The target is the Roadblock/LAMTOR2 domain-containing protein from Gemmatimonas sp. SM23_52.

Target sequence: MEAHYELGRIYEQRGERELALDEWGIALQLAADHLPSRLSIIRLYLDEGRPADAERELLMAREIAPGDASVAELWSRLEPMRRDGDESEDSAAAPLGPFGKLMREYPGTLGALLVDATGQLVEGRMTPRGVESDRMLGVTLSGARAEAERVASYLQLGDLRSVVIESGVVRLTMSAVDGITLIVATACDLPAGQAARVLERARKLAREHLESLGK

Starting minibinder: MSPFDDLRIRFPFENGNVFPVYPEIEGGELEVRLRIRDPNGDEIEFSEEEPEFLAHLRRFLRFVFEALRLL

Structure prediction before any mutation:
Amino acid sequence: MEAHYELGRIYEQRGERELALDEWGIALQLAADHLPSRLSIIRLYLDEGRPADAERELLMAREIAPGDASVAELWSRLEPMRRDGDESEDSAAAPLGPFGKLMREYPGTLGALLVDATGQLVEGRMTPRGVESDRMLGVTLSGARAEAERVASYLQLGDLRSVVIESGVVRLTMSAVDGITLIVATACDLPAGQAARVLERARKLAREHLESLGK
Amino acid sequence: MSPFDDLRIRFPFENGNVFPVYPEIEGGELEVRLRIRDPNGDEIEFSEEEPEFLAHLRRFLRFVFEALRLL
Repeated sequence: MEAHYELGRIYEQRGERELALDEWGIALQLAADHLPSRLSIIRLYLDEGRPADAERELLMAREIAPGDASVAELWSRLEPMRRDGDESEDSAAAPLGPFGKLMREYPGTLGALLVDATGQLVEGRMTPRGVESDRMLGVTLSGARAEAERVASYLQLGDLRSVVIESGVVRLTMSAVDGITLIVATACDLPAGQAARVLERARKLAREHLESLGK
Repeated sequence: MSPFDDLRIRFPFENGNVFPVYPEIEGGELEVRLRIRDPNGDEIEFSEEEPEFLAHLRRFLRFVFEALRLL
């Protein structure tokens, strides 16, 4: 992961921000709790005037490293940028929820999204490209799960538990939690048994969180 | 170097059944090879001729491809 972190810094120095985000994203795929890569992403978001994306990542960084001085400094940079957002009604409402705890407990966790029945992102973080990319990913994967449920209805193999998509980069696991779509990304080299434990823990955390919101 | 290289998809069911999906592209079209196992691990051949089933499966795969591009 350190090589990808350093390469991201080089791309940033050259002004190649999308490439820097890609490299820091790869570093986080290799080590999800790698604070320097996460802090670098946050600084880039603040430099580009993307406070909503910065806030989302700062919430994660605070879960990973409470009391870290760099995290505190970046919060101070963020605070004045939040006051002029015309997104005040819902922009601050896309928090990480329980997923910061999940990522601390299971370092092989790369991200998680909770998406409601209409395809709206309730909570979570998955990509280094920002909240709009995570919203699009959530809509897309919620659609995939809906189609998978239709496919399953033809198979007569029982009740569908989940959908697992494995690539050379990431394992995506999707399941329903009380009618909501939970999506978890884990490192592709995480053993399947550990990935299953991550999913079960994520389902429990999501269920508890949804209950707290419904009250 | 296909976008399907190393792509593995499966649908685990609560009773232990697993439906694996093997996407393939032939002549510019997405084609699906299906292998189904019952709880005893025996493979069951499955027909590709159900039109609505295949339509849903193709839409599922299109969503998967889009998701992988967003990552």

All structures and outcomes here are computed predictions, not laboratory measurements.

## Candidate 1: positions 19, 63 and 66

Q: The binder's F19 rests against target L155, F63 against target T140, G143, A144 and E147, and E66 against target T140. What do F19->A, F63->K and E66->R do together?

A: Predicted binding is improved, and this becomes the baseline. R66 forms a salt bridge with target D22, K63 stays beside E147, and A19 only grazes L155. Binder R62 also gains a salt bridge with target E23. Positive charge probably suits these acidic neighbours, though no single mutation can take the credit.

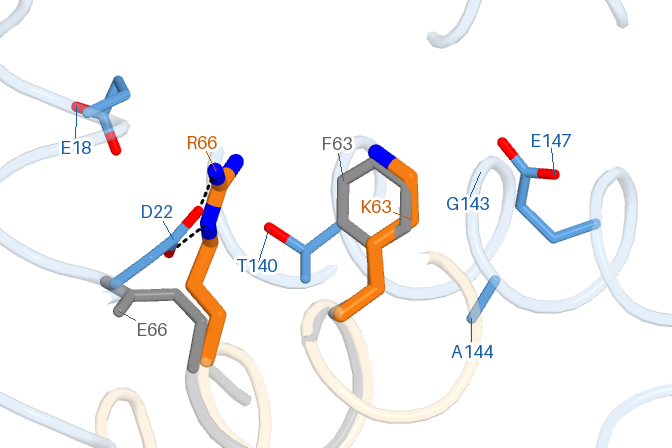
F63->K and E66->R, with the old binder laid onto the new pose: old side chains gray, new ones orange, and target residues, including D22, T140 and E147, blue. The close-ups each come from a single predicted structure, whose polar contacts are dashed; the text follows the consensus of the predictions, so the two can differ.

## Candidate 2: position 57

Q: L57, on the binder's helix, touches target V151. How does the larger ring of L57->W fare?

A: It is predicted to weaken binding, so leucine stays. Tryptophan still meets V151, but binder F53 loses contact with target L155, suggesting that the bulk disturbs nearby packing.

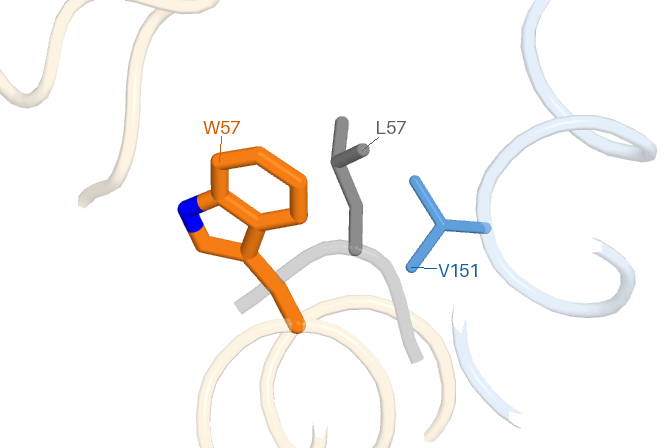
L57->W beside target V151.

## Candidate 3: position 30

Q: The binder's L30 touches target I26 and hydrogen-bonds through its backbone to target H4. What follows from L30->F?

A: Predicted binding is essentially unchanged, and the baseline stands. Phenylalanine finds no consistent partner on the target, so the leucine's contacts probably contribute little.

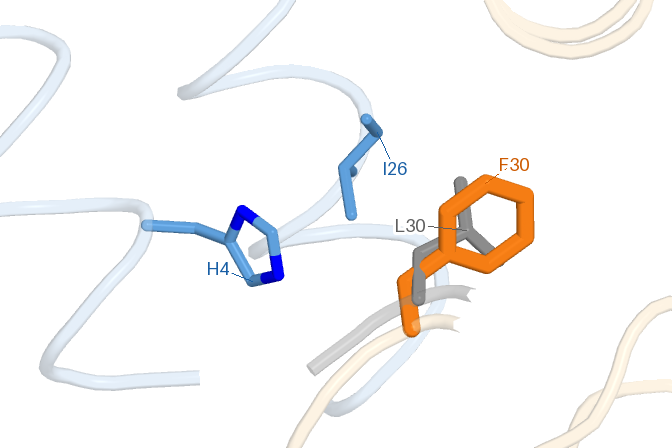
L30->F with target H4 and I26.

## Candidate 4: position 64

Q: V64, on the binder's helix, lies against I165 on a target strand. What happens with V64->R?

A: Predicted binding is greatly reduced, and the mutation is dropped. The binder can no longer be placed reliably, leaving no new contacts to read. A long, charged side chain is presumably hard to accommodate at this hydrophobic spot.

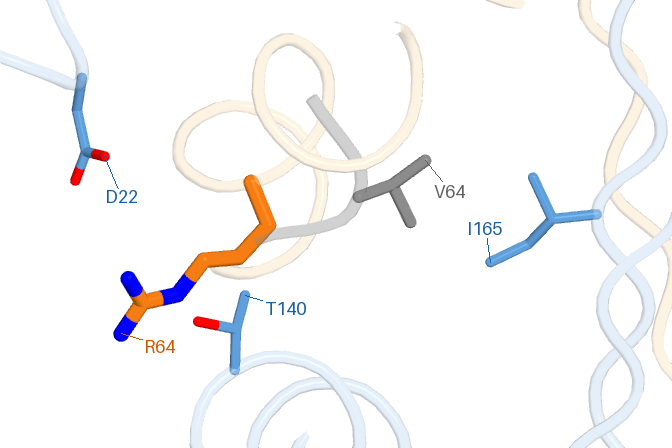
V64->R laid onto the baseline's pose, with target D22, T140 and I165.

## Candidate 5: positions 10, 13 and 46

Q: Binder R10 pairs backbones with target V164 and forms a salt bridge with E166. Binder F13 contacts target A152, L155, L157, D159 and L160, while binder F46 meets L155. What about R10->Q, F13->W and F46->H?

A: Predicted binding stays about level, and none is kept. Q10 retains the backbone bond without the salt bridge, H46 still meets L155, and W13 covers the same patch while hydrogen-bonding to the backbone of target G158. Another large aromatic seems acceptable there, although gains and losses could be cancelling.

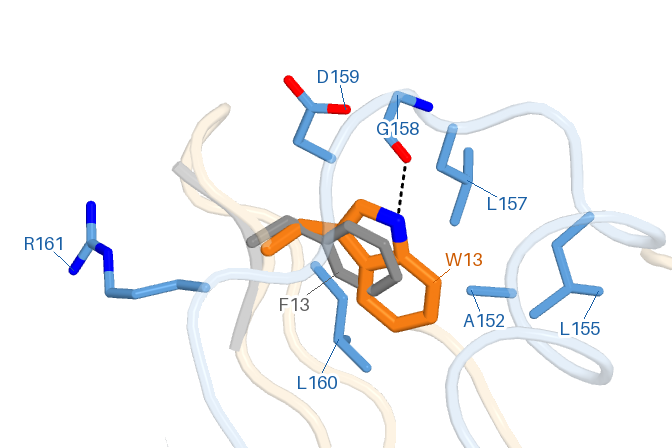
F13->W among target A152, L155, L157, G158 and L160.

## Candidate 6: positions 13, 36 and 65

Q: Binder F13 occupies that leucine-rich patch, I36 touches target L155 and L157, and F65 touches target Q29. Where do F13->T, I36->M and F65->H lead?

A: The set is predicted to weaken binding and is discarded. T13 reaches only L157 and D159, M36 keeps the same partners, and H65 has no lasting contact. Lost hydrophobic coverage at position 13 is a plausible cause, but it is not isolated.

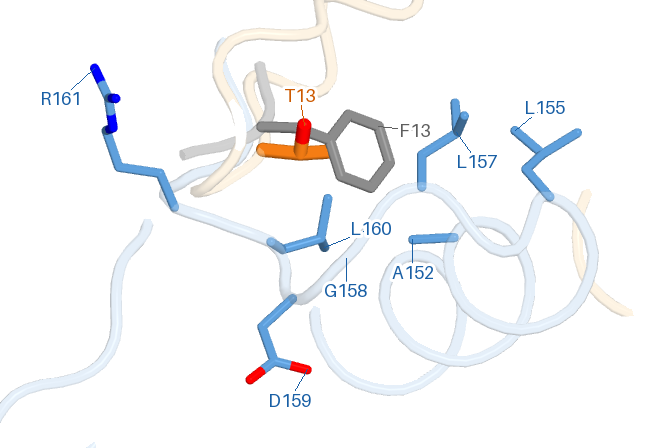
F13->T with target A152, L155, L157, D159 and L160.

## Candidate 7: positions 19, 30 and 68

Q: Binder A19 grazes target L155, binder L30 meets target H4 and I26, and binder L68 just reaches target S167. What comes of A19->V, L30->F and L68->Y?

A: Predicted binding is reduced, and the baseline holds. Y68 hydrogen-bonds to the backbones of target I165 and V170, F30 keeps only I26, and V19 brushes target L155 and L157. These contacts do not explain the decline. L30->F was neutral alone, which points to the other mutations or the combination.

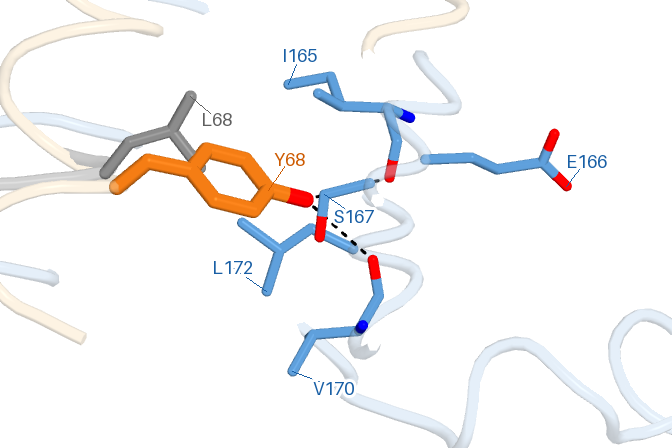
L68->Y near target I165, S167, V170 and L172.

## Candidate 8: position 9

Q: I9, on the binder's first strand, sits against target I165. What does I9->S do?

A: It is predicted to weaken binding sharply, so isoleucine stays. No dependable bound arrangement emerges. Small, polar serine probably removes hydrophobic support where the binder's strand pairs with the target's.

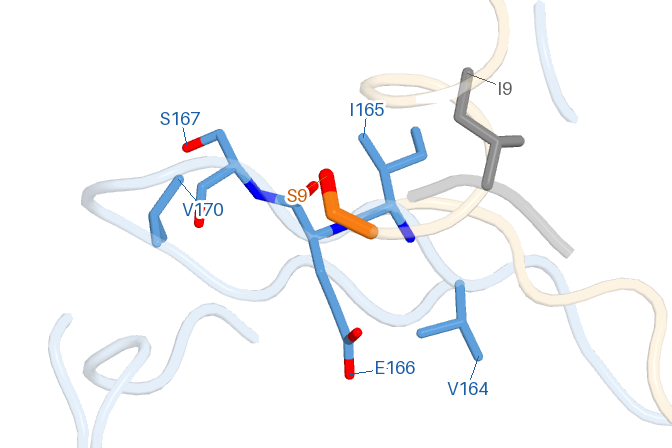
I9->S laid onto the baseline's pose, with target V164, I165 and E166.

## Candidate 9: position 12

Q: Binder P12 touches target V164 and makes backbone hydrogen bonds with target R161 and S162. What is the effect of P12->N?

A: The mutation is predicted to strengthen binding and joins the baseline. N12 keeps the backbone pairing and adds a hydrogen bond to S162, while binder E14 gains a salt bridge with R161. Asparagine may help both through its polar side chain and because its backbone suits a strand better than proline's.

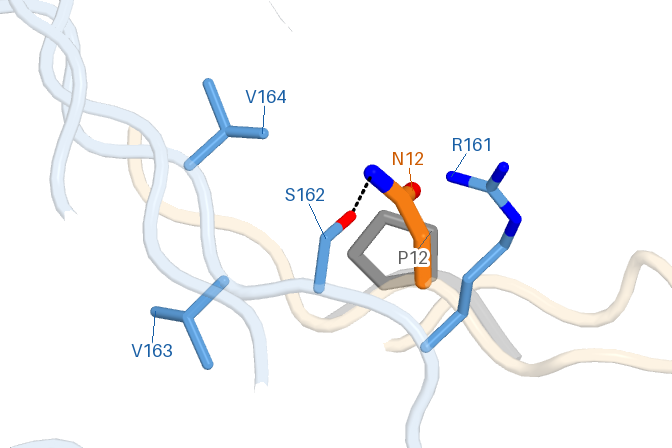
P12->N alongside target R161, S162, V163 and V164.

## Candidate 10: positions 10, 34 and 68

Q: Binder R10 bridges to target E166 but lies near the like charge of target R171. Binder L34 touches target L155, and L68 skims target R56, I165 and S167. How do R10->K, L34->M and L68->Y compare?

A: Predicted binding is about the same, and the set is not adopted. K10 loses both the salt bridge and the close like charge, M34 adds target V151, and Y68 again bonds to the target's backbone. The effects may offset each other, or each may be small.

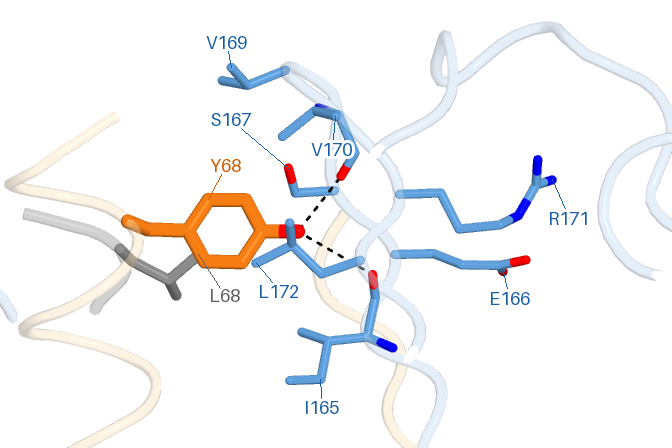
L68->Y with target I165, S167, V170 and L172.

## Candidate 11: position 63

Q: Binder K63 lies along G143, A144 and E147 of a target helix. What if the mutation is K63->Y?

A: Predicted binding is reduced, so lysine remains. Tyrosine keeps those contacts and adds target T140, much like the starting phenylalanine. A flexible, positive side chain probably suits the surface near acidic E147 better than a ring does.

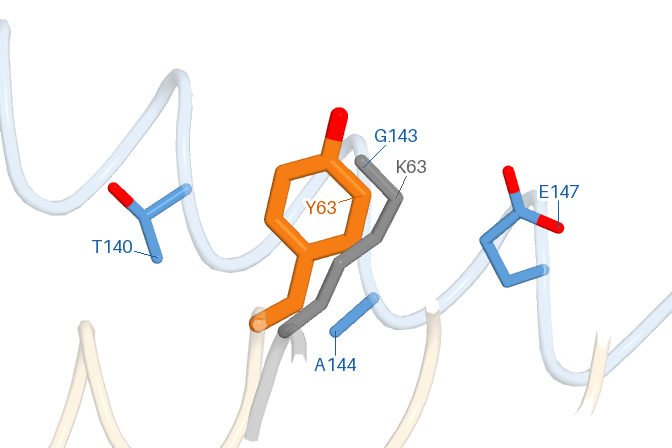
K63->Y against target T140, G143, A144 and E147.

## Candidate 12: position 68

Q: Binder L68 makes only glancing contact with target R56, I165 and S167. What does L68->Y do alone?

A: It leaves predicted binding essentially unchanged and is not kept. Tyrosine hydrogen-bonds to the backbones of target I165 and V170 and also contacts S167 and L172. The cost of taking polar groups out of water may cancel the gain. This shifts suspicion in candidate 7 toward A19->V or the combination, though the baseline differed there.

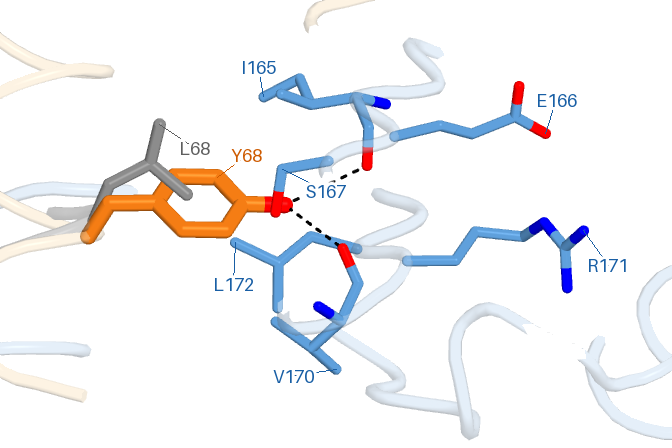
L68->Y beside target I165, S167, V170 and L172.

## Candidate 13: positions 13, 25 and 59

Q: Binder F13 covers target A152, L155, L157 and L160, I25 touches the target's L30, and R59 forms a salt bridge with target E147. What results from F13->V, I25->E and R59->Q?

A: Predicted binding is greatly reduced, and all are dropped. V13 misses A152 and L155, and Q59 touches E147 without a salt bridge. E25 gains hydrogen bonds to target M1 and H4. The lost ring and charge pair are both plausible causes, but these mutations cannot be separated.

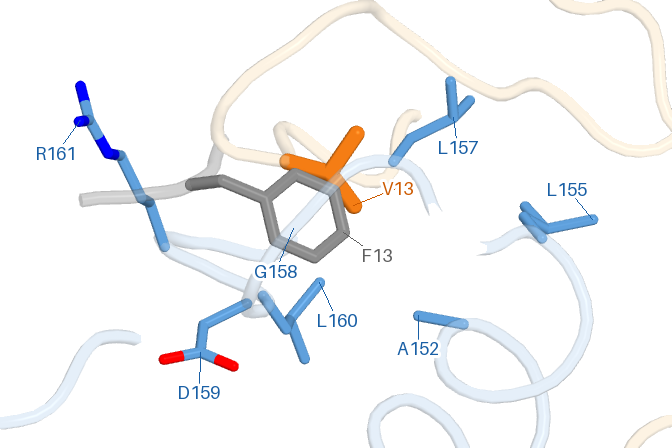
F13->V with target A152, L155, L157 and L160.

## Candidate 14: position 19

Q: A19, on the binder's second strand, has only faint contact with target L155. How does A19->K turn out?

A: It is predicted to weaken binding severely, and alanine stays. Lysine reaches target L157, but binder F13 and F46 lose L155, and binder I36 loses L157. The charge likely disrupts this hydrophobic cluster.

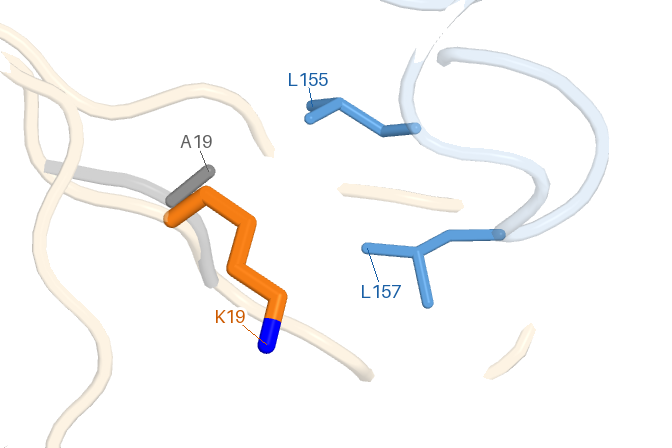
A19->K near target L155 and L157.

## Candidate 15: position 10

Q: Binder R10 has backbone and side-chain contact with target V164, and sits near target E166 and R171. What does removing its charge with R10->L do?

A: Predicted binding holds steady, as does the baseline. Leucine retains only the backbone bond to V164. Arginine's attraction to E166 may be offset by repulsion from R171, leaving little to lose.

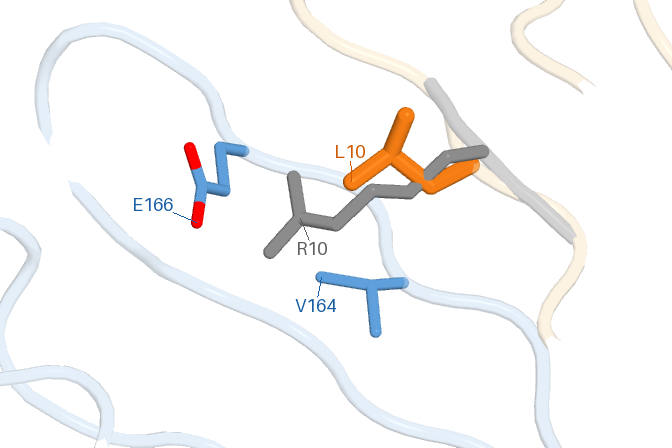
R10->L with target V164 and E166.

## Candidate 16: position 60

Q: Binder F60 contacts A144 and A148 on the target's helix and V163 on its strand. What happens with F60->E?

A: Predicted binding is reduced, so phenylalanine is retained. The binder shifts, E60 lies against target A144 and E147, and binder F11 loses target V151. A carboxylate is probably a poor substitute in this nonpolar space, especially beside another acid.

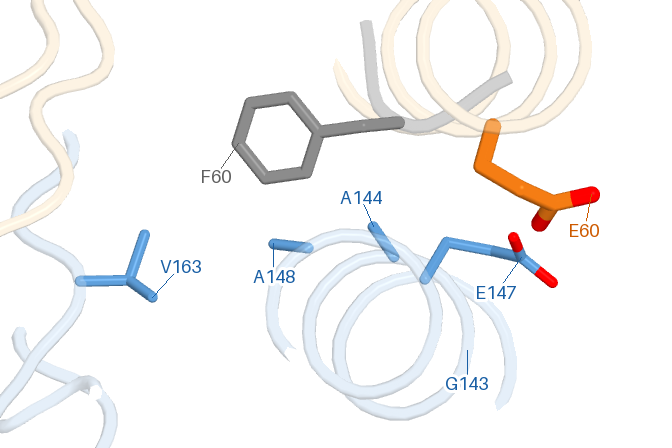
F60->E among target A144, E147, A148 and V163.

## Candidate 17: positions 11, 46 and 57

Q: Binder F11 spans target A148, V151, L160 and V163, while binder F46 and L57 meet target L155 and V151, respectively. What about F11->L, F46->Y and L57->F?

A: Together they are predicted to weaken binding and are set aside. L11 reaches only V163, whereas Y46 and F57 keep their partners. The smaller side chain at 11 is a likely cause, though bulk at 57 may contribute, as candidate 2 suggests.

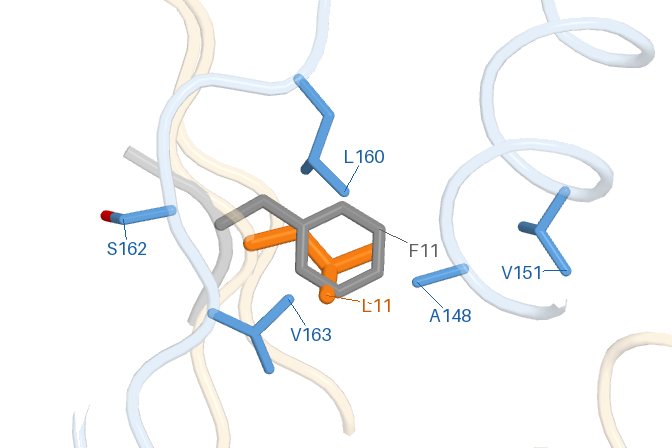
F11->L with target A148, V151, L160 and V163.

## Candidate 18: position 10

Q: Binder R10 leans on target V164 and pairs its charge with target E166. What does R10->K do by itself?

A: Predicted binding is effectively unchanged, and arginine stays. Lysine keeps both kinds of contact with V164 but loses the salt bridge. Every substitution tried here preserves the backbone bond, which appears to matter more than the side chain.

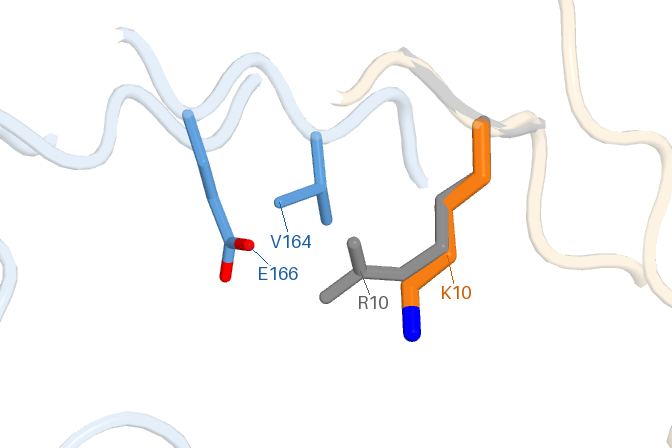
R10->K beside target V164 and E166.

## What the target wants

The best design by prediction is candidate 9, which carries P12->N, F19->A, F63->K and E66->R.

Final sequence: MSPFDDLRIRFNFENGNVAPVYPEIEGGELEVRLRIRDPNGDEIEFSEEEPEFLAHLRRFLRKVFRALRLL

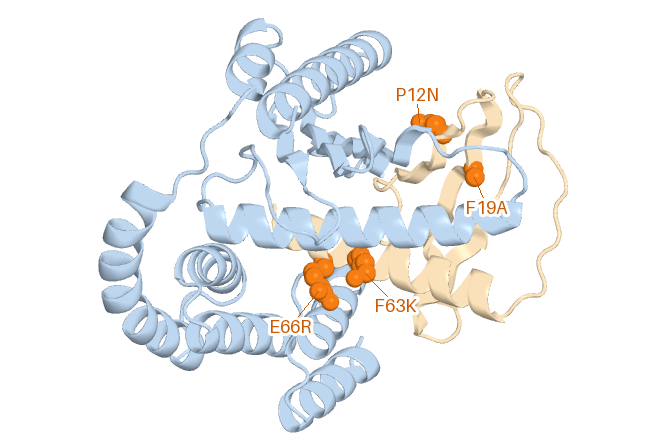
The final complex, with the target pale blue, the binder pale orange and the side chains that differ from the start as orange spheres.

The predictions favor a binder whose residues 8 to 14 pair backbones with the target from D159 to E166. Asparagine is preferred to proline at binder position 12, while position 10 accepts varied side chains.

Beside that strand, they favor hydrophobic residues: binder I9 and V64 against target I165, and binder F60 between the target's helix and strand. Combined mutations also suggest keeping large aromatics at binder position 11, near target A148 and V151, and at 13, near target L155 and L157. Along the binder's helix, positive R59, R62, K63 and R66 face target E147, E23 and D22, although only position 63 is tested alone.

The predictions disfavor charge at binder positions 19, 60 and 64, a small polar residue at 9, extra bulk at 57 and an aromatic ring at 63. Added contacts, such as those of tyrosine at 68, do not by themselves improve predicted binding.